Designing a nanobody against a Leptolyngbyaceae antibiotic biosynthesis monooxygenase

A glutamate on one helix stood out at this site, because the starting nanobody wrapped much of its CDR2 loop around it. The target was an antibiotic biosynthesis monooxygenase from Leptolyngbyaceae, possibly a single domain of it. All structures and effects on binding described here were computed, and none was measured.

Target sequence: MSDFHDCLTRKVAQVTIGEFKPGCFEQAQQLYHEAVSTYADGFDGAYLLRDGNSDRGMSIILWQSEAAKQANQNELHDTILQKMAPLFIERPQNHHYDVVSEIPGNPAKVKKKELAIA

Starting nanobody: QVQLQESGGGLVQAGGSLRLSCTYSGQTFRIGRVGWFRQAPGKERETVATILVHSGITQYADAVKGRFTISRDNAKDTVYLEMNSLKPEDTAVYYCASGDVGRSLGEFDNWGQGTQVTVSS

This is the structural model for those sequences.
């Protein structure tokens, strides 16, 4: 466990890795959207990834802090995940990570940036 | 984008039953959840019941649990509110609303115009 101050200021990620039964990815994706919709303050975004050659997927859920993640645990979310569970071939793997570096993207707005400078 | 139209309101005696319908059209693939809301004169609008479109999970306000049922007809793009054992306290304008997929559970982006329900004693 990181020290108290690091935990309070550090973003965290929950990563879930799994494989769905044939034909189930789209249904799982819709349930994923519903589960993520239960999140409120401190939710920092989510990505659902698919290996285009398979039914393998990865979920990345970002939180502003560990406290935000814990505050967003809720019974409705758990109920939705229970409906998703039978769609997996086997129990998915869940992993917790601290975000130790965050590098902002470069939006493609070169024309607007040039006009503001000029 | 998404249009919602309520129907089925009216006057009913206490203890009676009524079924409200909410028909939606337009970009209906965007709908992730539907809710029924109500507003009585002089009171704030309150949530009555919600349904998640894909899981089918429902939630109800405490005041209506056991008396009201929200459901969806897959074939007709319609959500219902079946109201049983109606009480004068249920008198209100009832609205349906929808929230888009990917938006927070409490966000409802599209609203109907409402239908009056009046429960006489």
């Amino acid at each position: 466990m990181s020290d108290f101050h690091d935990c309070l200021t550090r973003k965290v990620a929950q990563v879930t890795i799994g494989e769905f039964k044939p034909g189930c990815f789209e249904q799982a994706q819709q349930l994923y959207h519903e589960a993520v919709s239960t999140y409120a303050d401190g939710f920092d975004g989510a990505y659902l990834l698919r290996d285009g050659n398979s039914d393998r997927g990865m979920s990345i859920i970002l939180w502003q802090s560990e406290a935000a993640k814990q505050a967003n645990q809720n019974e409705l979310h758990d109920t939705i995940l229970q409906k998703m569970a039978p769609l997996f071939i086997e129990r998915p793997q869940n992993h917790h990570y601290d975000v130790v570096s965050e590098i902002p993207g470069n939006p493609a707005k070169v024309k607007k940036k040039e006009l503001a400078i000029a | 984008q998404v249009q919602l139209q309520e129907s089925g309101g009216g006057l009913v005696q206490a203890g009676g039953s009524l079924r409200l319908s909410c028909t939606y059209s337009g970009q209906t693939f965007r709908i992730g959840r539907v809710g029924w809301f109500r507003q009585a004169p002089g009171k704030e609008r309150e949530t009555v019941a919600t349904i998640l479109v894909h899981s089918g999970i429902t939630q109800y306000a405490d005041a209506v649990k056991g008396r009201f049922t929200i459901s969806r007809d897959n074939a007709k793009d319609t959500v219902y509110l079946e109201m049983n054992s109606l009480k004068p306290e249920d008198t209100a304008v009832y609205y349906c609303a929808s929230g888009d997929v990917g938006r927070s559970l409490g966000e409802f982006d599209n609203w109907g115009q409402g239908t009056q329900v009046t429960v006489s004693s």

With each chain numbered sequentially, that glutamate was the target's Glu34, hydrogen-bonded by binder residues Val53, His54 and Ser55. The binder's Leu52 and Ile57 covered a second helical stretch, from Leu76 to Lys83, while CDR3 met the target's His33, Ser37, Thr38 and Leu76. Each round mutated the current lead, initially this starting nanobody.

Round 1. S55E/S104D introduced two acids. Ser55 had hydrogen-bonded to the target's Glu34 through both backbone and side chain and rested against Lys83, while Ser104 had only grazed Ser37 and Tyr39. By the model, the variant was far less likely to bind. It had no reliable placement on the target. Repulsion between Glu55 and Glu34 was a plausible cause, though Asp104 may have contributed.

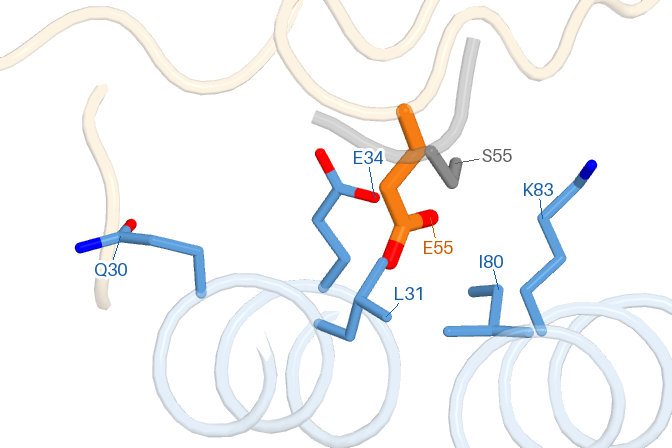
S55E laid onto the earlier pose, with the old side chain gray, the new one orange, and target residues including Glu34 and Lys83 blue. These views use one predicted model apiece and draw its polar contacts as dashes; a bond that most other predictions lack is treated as absent in the text.

Round 2. I57E/R103I/L105F came next. Ile57 had lain against the target's Leu76, Thr79, Ile80 and Lys83. Arg103 and Leu105 had made backbone hydrogen bonds to Ser37, with Leu105 also touching Thr38 and Leu76. Binding became much less likely in the model. No dependable pose emerged, so the loss could not be traced to any one mutation.

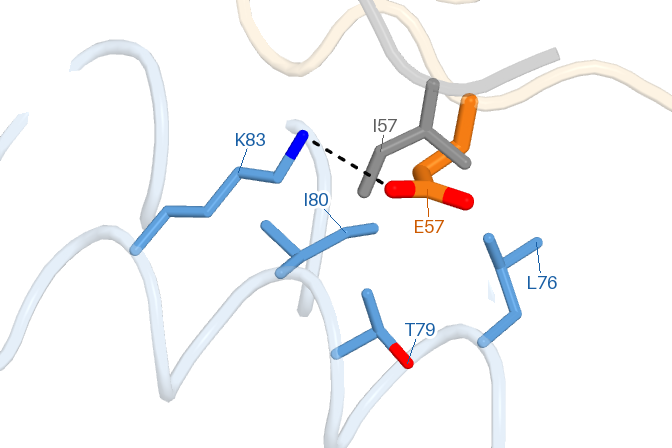
I57E beside the target's Leu76, Thr79, Ile80 and Lys83.

Round 3. V53Y/I57E changed Val53, whose backbone bonded to the target's Glu34, and Ile57 on the second helix. The model rated this variant far less likely to bind. Tyr53 kept the backbone bond. Glu57 formed a salt bridge with Lys83 but lost Ile80, and Ser55 slipped off Lys83. An exposed charge pair may have been poor compensation for hydrophobic packing, although the tyrosine's role was not isolated.

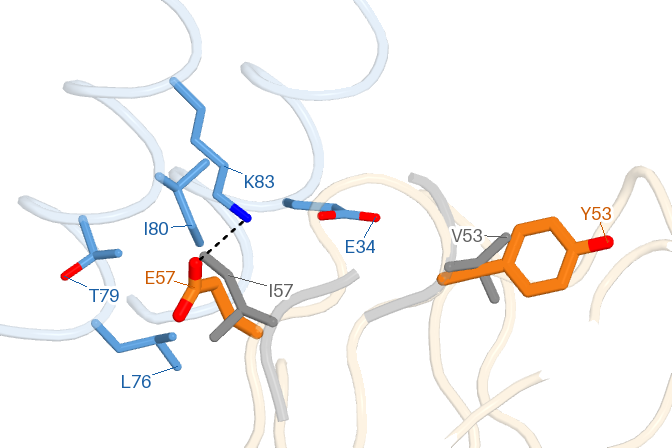
V53Y/I57E near the target's Glu34, Ile80 and Lys83.

Round 4. G32L/L52I/S55N altered three neighbors of the target's Glu34. Gly32 had brushed it, Leu52 had packed against it and Ile80, and Ser55 had hydrogen-bonded to it. The predicted chance of binding fell sharply. The complex was too uncertain to interpret, though added bulk or shifted branching could have crowded the glutamate.

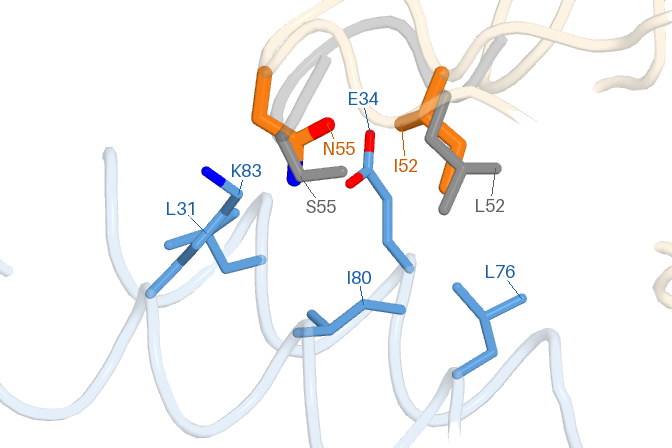
L52I/S55N laid onto the earlier pose, near the target's Glu34 and Ile80.

Round 5. H54N/V101L/G102H touched two loops. His54 had packed against and hydrogen-bonded to the target's Gln30 and Glu34, Val101 had leaned on His33, and Gly102 had skimmed Ser37. This combination was less likely to bind, by the model. Asn54 traded the Gln30 bond for another to Glu34, and Val53 lost its backbone bond. Leu101 stayed on His33, which His102 hardly reached. The rearranged bonding may have been the cost.

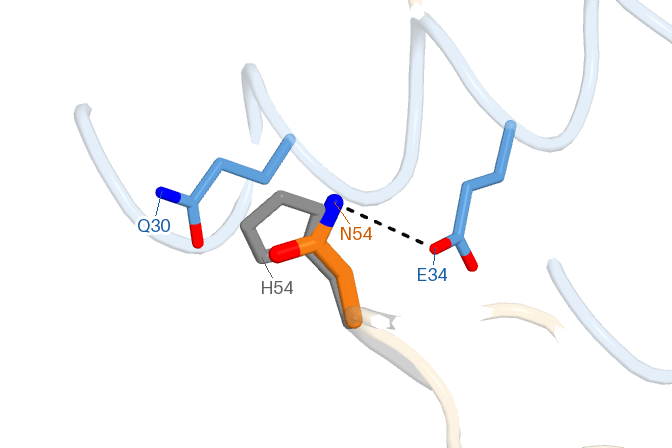
H54N with the target's Gln30 and Glu34.

Round 6. S55R/G102Q replaced the serine bonded to the target's Glu34 and the glycine near Ser37. The model found binding far less likely. It could not place the nanobody with confidence. Arginine can pair with glutamate, but its length may not have fitted here, and Gln102 remained a second suspect.

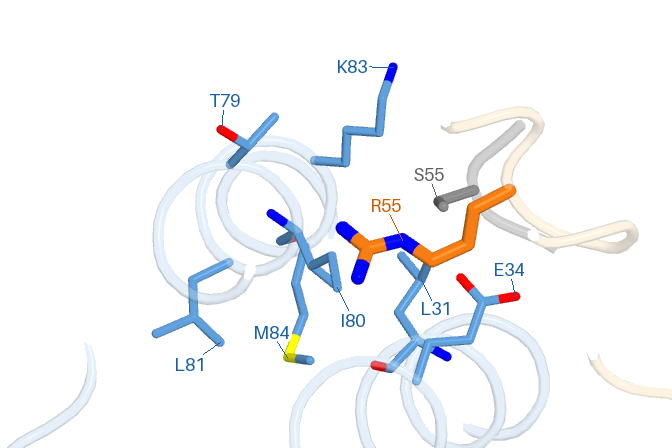
S55R laid onto the earlier pose, near the target's Glu34, Ile80, Lys83 and Met84.

Round 7. L52F enlarged the leucine lying against the target's Glu34 and Ile80. The variant was more likely to bind, by the model, and became the current lead. Phe52 kept those partners and reached Leu76. The binder's Gln59 also settled on Leu76, while Ile57 left Leu76 and Ser55 left Lys83. The broad ring probably covered the hydrophobic surface between the helices more fully.

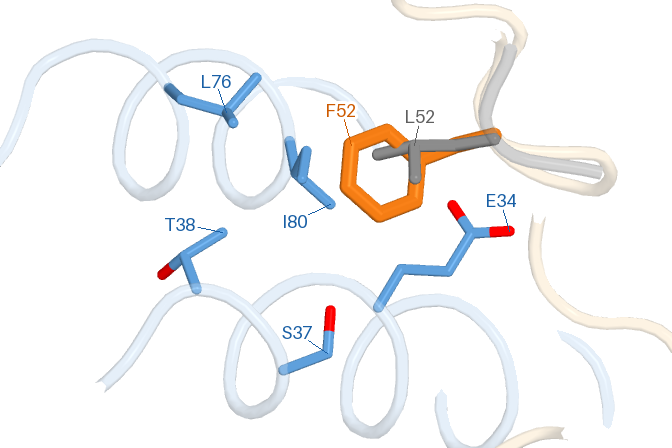
L52F among the target's Glu34, Leu76 and Ile80.

Round 8. I31V/I57V/S104R shortened two isoleucines and added a positive charge. Ile31 had no lasting target contact, Ile57 now rested on the target's Thr79 and Ile80, and Ser104 only grazed Ser37 and Tyr39. The modelled likelihood of binding rose, and all three mutations were carried forward. Both valines behaved like their predecessors, while Arg104 hydrogen-bonded to the backbone of Tyr39. That new reach into a target loop was the likeliest benefit, though it was not tested alone.

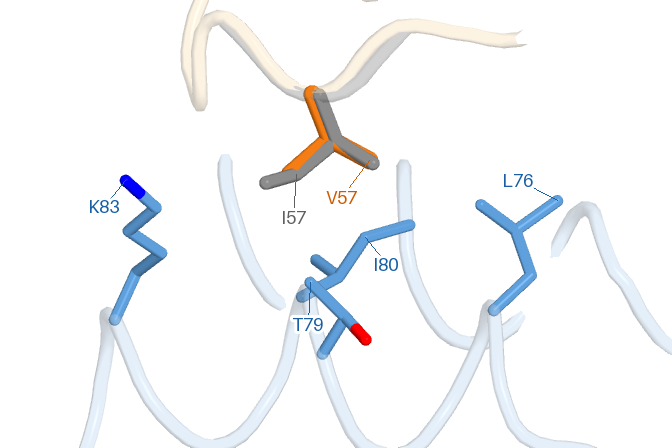
I57V beside the target's Thr79 and Ile80.

Round 9. V57M lengthened the side chain on the target's Thr79 and Ile80. By the model, binding was less likely, and valine stayed. Met57 additionally reached Leu76 and Lys83, and Ser55 gained packing on Ile80 and Lys83, so the contacts did not explain the decline. Perhaps a compact, branched residue suited this spot better than a flexible one.

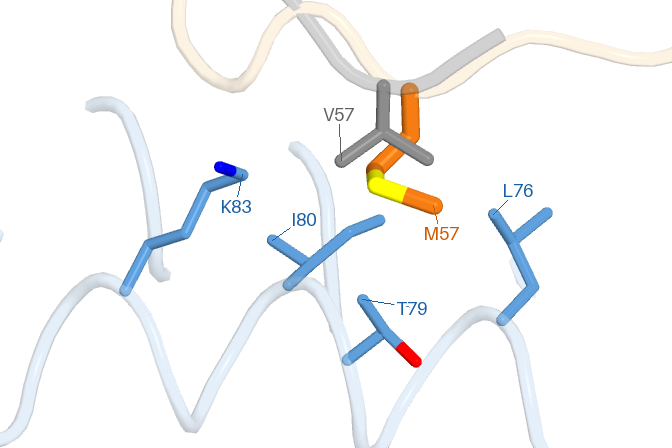
V57M against the target's Leu76, Thr79, Ile80 and Lys83.

Round 10. F52N put a small amide in place of the ring touching the target's Glu34, Leu76 and Ile80. This single mutation left the nanobody far less likely to bind in the model. No trustworthy pose remained. A short polar group presumably could not cover the hydrophobic surface that leucine, and better still phenylalanine, had occupied.

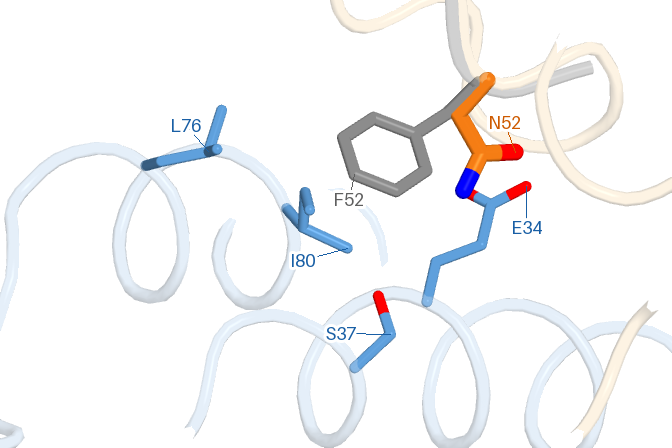
F52N laid onto the earlier pose, near the target's Glu34, Leu76 and Ile80.

Round 11. S55I/V101T/R103W changed Ser55 at the target's Glu34, Val101 on His33, and Arg103, by now only lightly touching Ser37. The model judged binding much less likely. The placement was again uncertain. Isoleucine has no hydroxyl to offer Glu34, a possible cause that could not be separated from the other mutations.

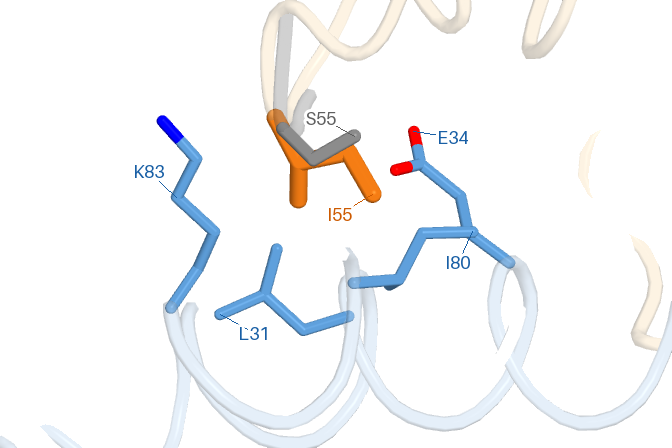
S55I laid onto the earlier pose, near the target's Glu34, Ile80 and Lys83.

Round 12. R104Y swapped out the arginine bonded to the backbone of the target's Tyr39. The result was less likely to bind, according to the model, so arginine was kept. Tyr104 merely brushed Ser37, Thr38 and Tyr39. The stiff ring apparently could not reproduce the bond made by arginine's long, flexible side chain.

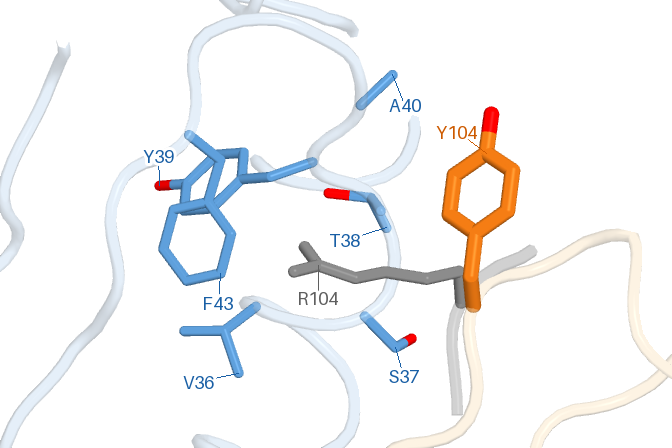
R104Y near the target's Ser37, Thr38 and Tyr39.

Round 13. G32N/V101I enlarged Gly32, which had scarcely met the target's Glu34, and Val101, which sat on His33. The model made this pair more likely to bind, and it became the current lead. Asn32 hydrogen-bonded to the His33 backbone and packed against His33 and Glu34. Ile101 remained on His33, and Val53 regained a backbone bond to Glu34 that had lapsed. Drawing CDR1 into the interface probably helped, though the two mutations shared the credit.

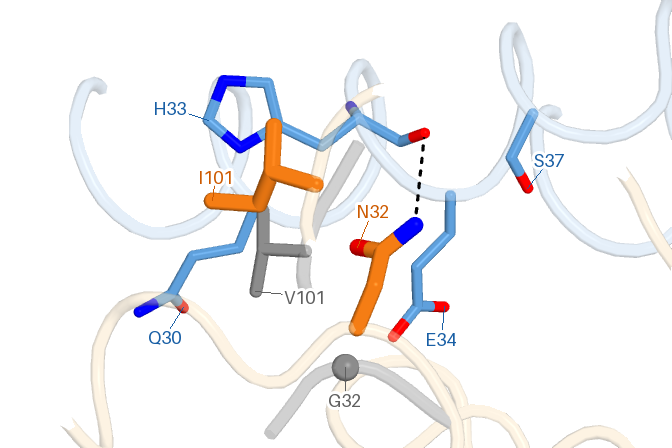
G32N/V101I around the target's His33 and Glu34.

Round 14. V53I/V57F/R104K followed. Val53 had bonded to the target's Glu34 through its backbone, Val57 had covered Thr79 and Ile80, and Arg104 now formed a salt bridge with Asp41. Predicted binding became far less likely. Ile53 kept its bond, but Phe57 exchanged Ile80 for Leu76, and Lys104 lost the bridge despite its charge. Gln59 lost its packing on Leu76, as did Asn32 on His33. Excess bulk at 57 and shorter reach at 104 could both have mattered.

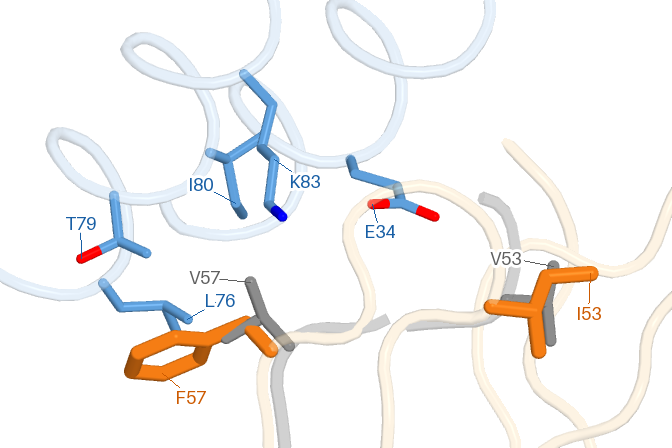
V53I/V57F near the target's Glu34, Leu76, Thr79 and Ile80.

Round 15. N32S/F52R/H54T changed Asn32 on the target's His33 and Glu34, Phe52 on Glu34, Leu76 and Ile80, and His54 on Gln30 and Glu34. By the model, the variant was much less likely to bind. It found no convincing pose. A charge on the hydrophobic patch may have been costly, as may shortening two hydrogen-bonding side chains.

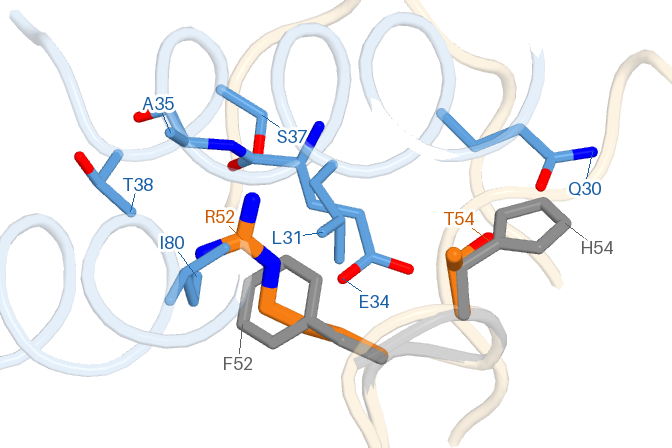
F52R/H54T laid onto the earlier pose, near the target's Gln30, Glu34 and Ile80.

Round 16. F29S removed a CDR1 ring that had no persistent contact with the target. The model considered the variant about as likely to bind as before, and the current lead was retained. Ser29 also stayed clear of the target, consistent with a position outside the interface.

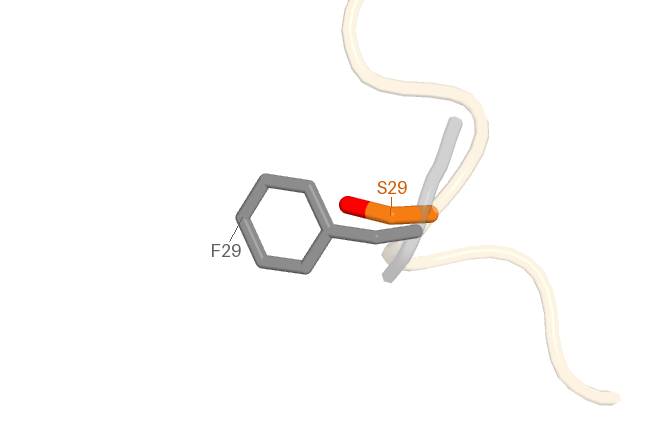
F29S, with no target residue close enough to be drawn.

Round 17. S55R was tried alone, replacing the serine whose backbone and hydroxyl both held the target's Glu34. Binding was far less likely, by the model. As with every other replacement at 55, no reliable pose was found, and here no companion mutation could be responsible. Serine's small size and hydroxyl seemed to matter more than charge complementarity.

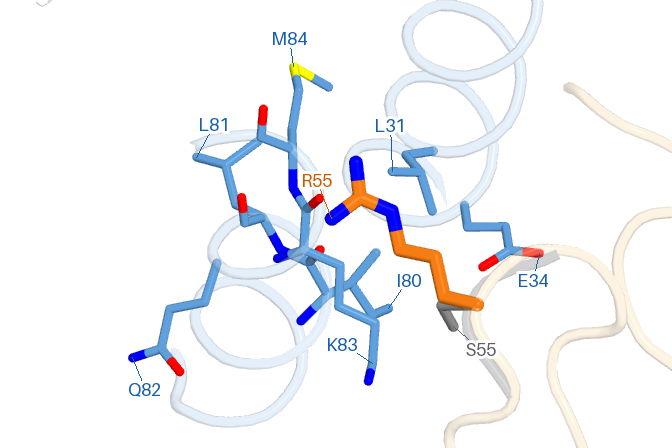
S55R laid onto the earlier pose, near the target's Glu34, Ile80 and Lys83.

Round 18. I101Y/R103Y/R104Y put three tyrosines into CDR3. Ile101 had packed on the target's His33, Arg103 had grazed Ser37, and Arg104 had paired with Asp41. The model rated the variant far less likely to bind. Tyr101 and Tyr103 kept similar contacts, while Tyr104 gave up the salt bridge and packed on the target's Ala40 and Phe43. Asn32 gained a bond to Ser37 but lost its packing on His33. Removing Arg104 probably contributed, given round 12.

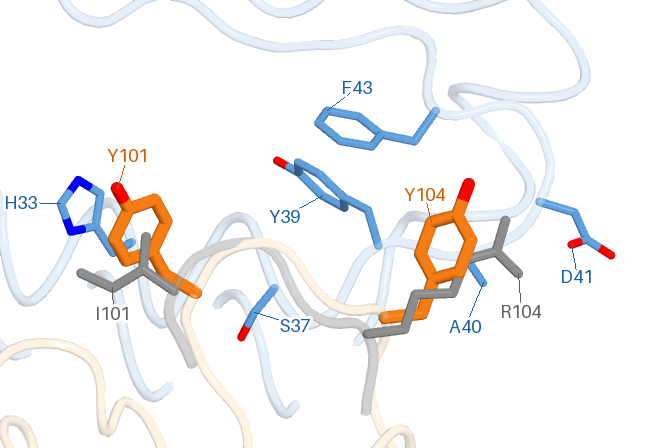
I101Y/R104Y near the target's His33, Ala40, Asp41 and Phe43.

The best design overall came from round 13 and carried I31V/G32N/L52F/I57V/V101I/S104R. By the model, it was far more likely to bind than the starting nanobody, and its interface was predicted with confidence.

Final nanobody: QVQLQESGGGLVQAGGSLRLSCTYSGQTFRVNRVGWFRQAPGKERETVATIFVHSGVTQYADAVKGRFTISRDNAKDTVYLEMNSLKPEDTAVYYCASGDIGRRLGEFDNWGQGTQVTVSS

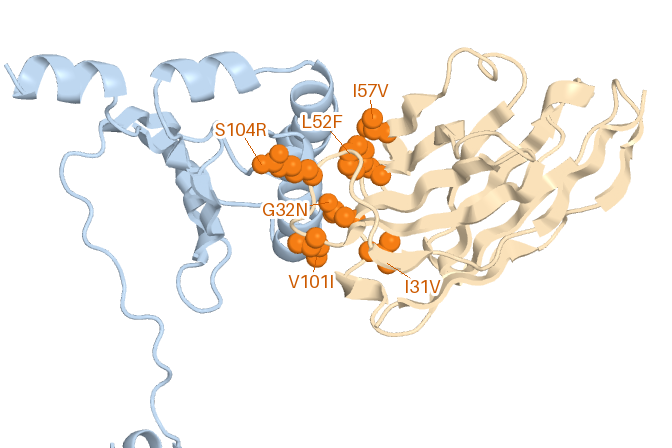
The final complex, with the target pale blue, the binder pale orange, and side chains that differ from the start as orange spheres.

The predictions favored a binder that surrounded the target's Glu34 with backbone hydrogen bonds from positions 53 to 55, kept a small hydroxyl at 55, and used His54 to reach Gln30. The hydrophobic patch at Leu76 and Ile80 was best served by an aromatic ring at 52, with a compact branched residue at 57 on Thr79 and Ile80, and Gln59 alongside on Leu76.

Around that core, the favored design placed an amide at 32 and an aliphatic side chain at 101 against the target's His33. Leu105 bonded to the Ser37 backbone and packed on Thr38 and Leu76, and Arg104 reached the loop from Tyr39 to Asp41. The clearest things to avoid were a small polar residue at 52, arginine at 55, methionine at 57 and tyrosine at 104. Combined mutations also cast doubt on other replacements at 55, on charge or bulk at 57, and on lysine at 104.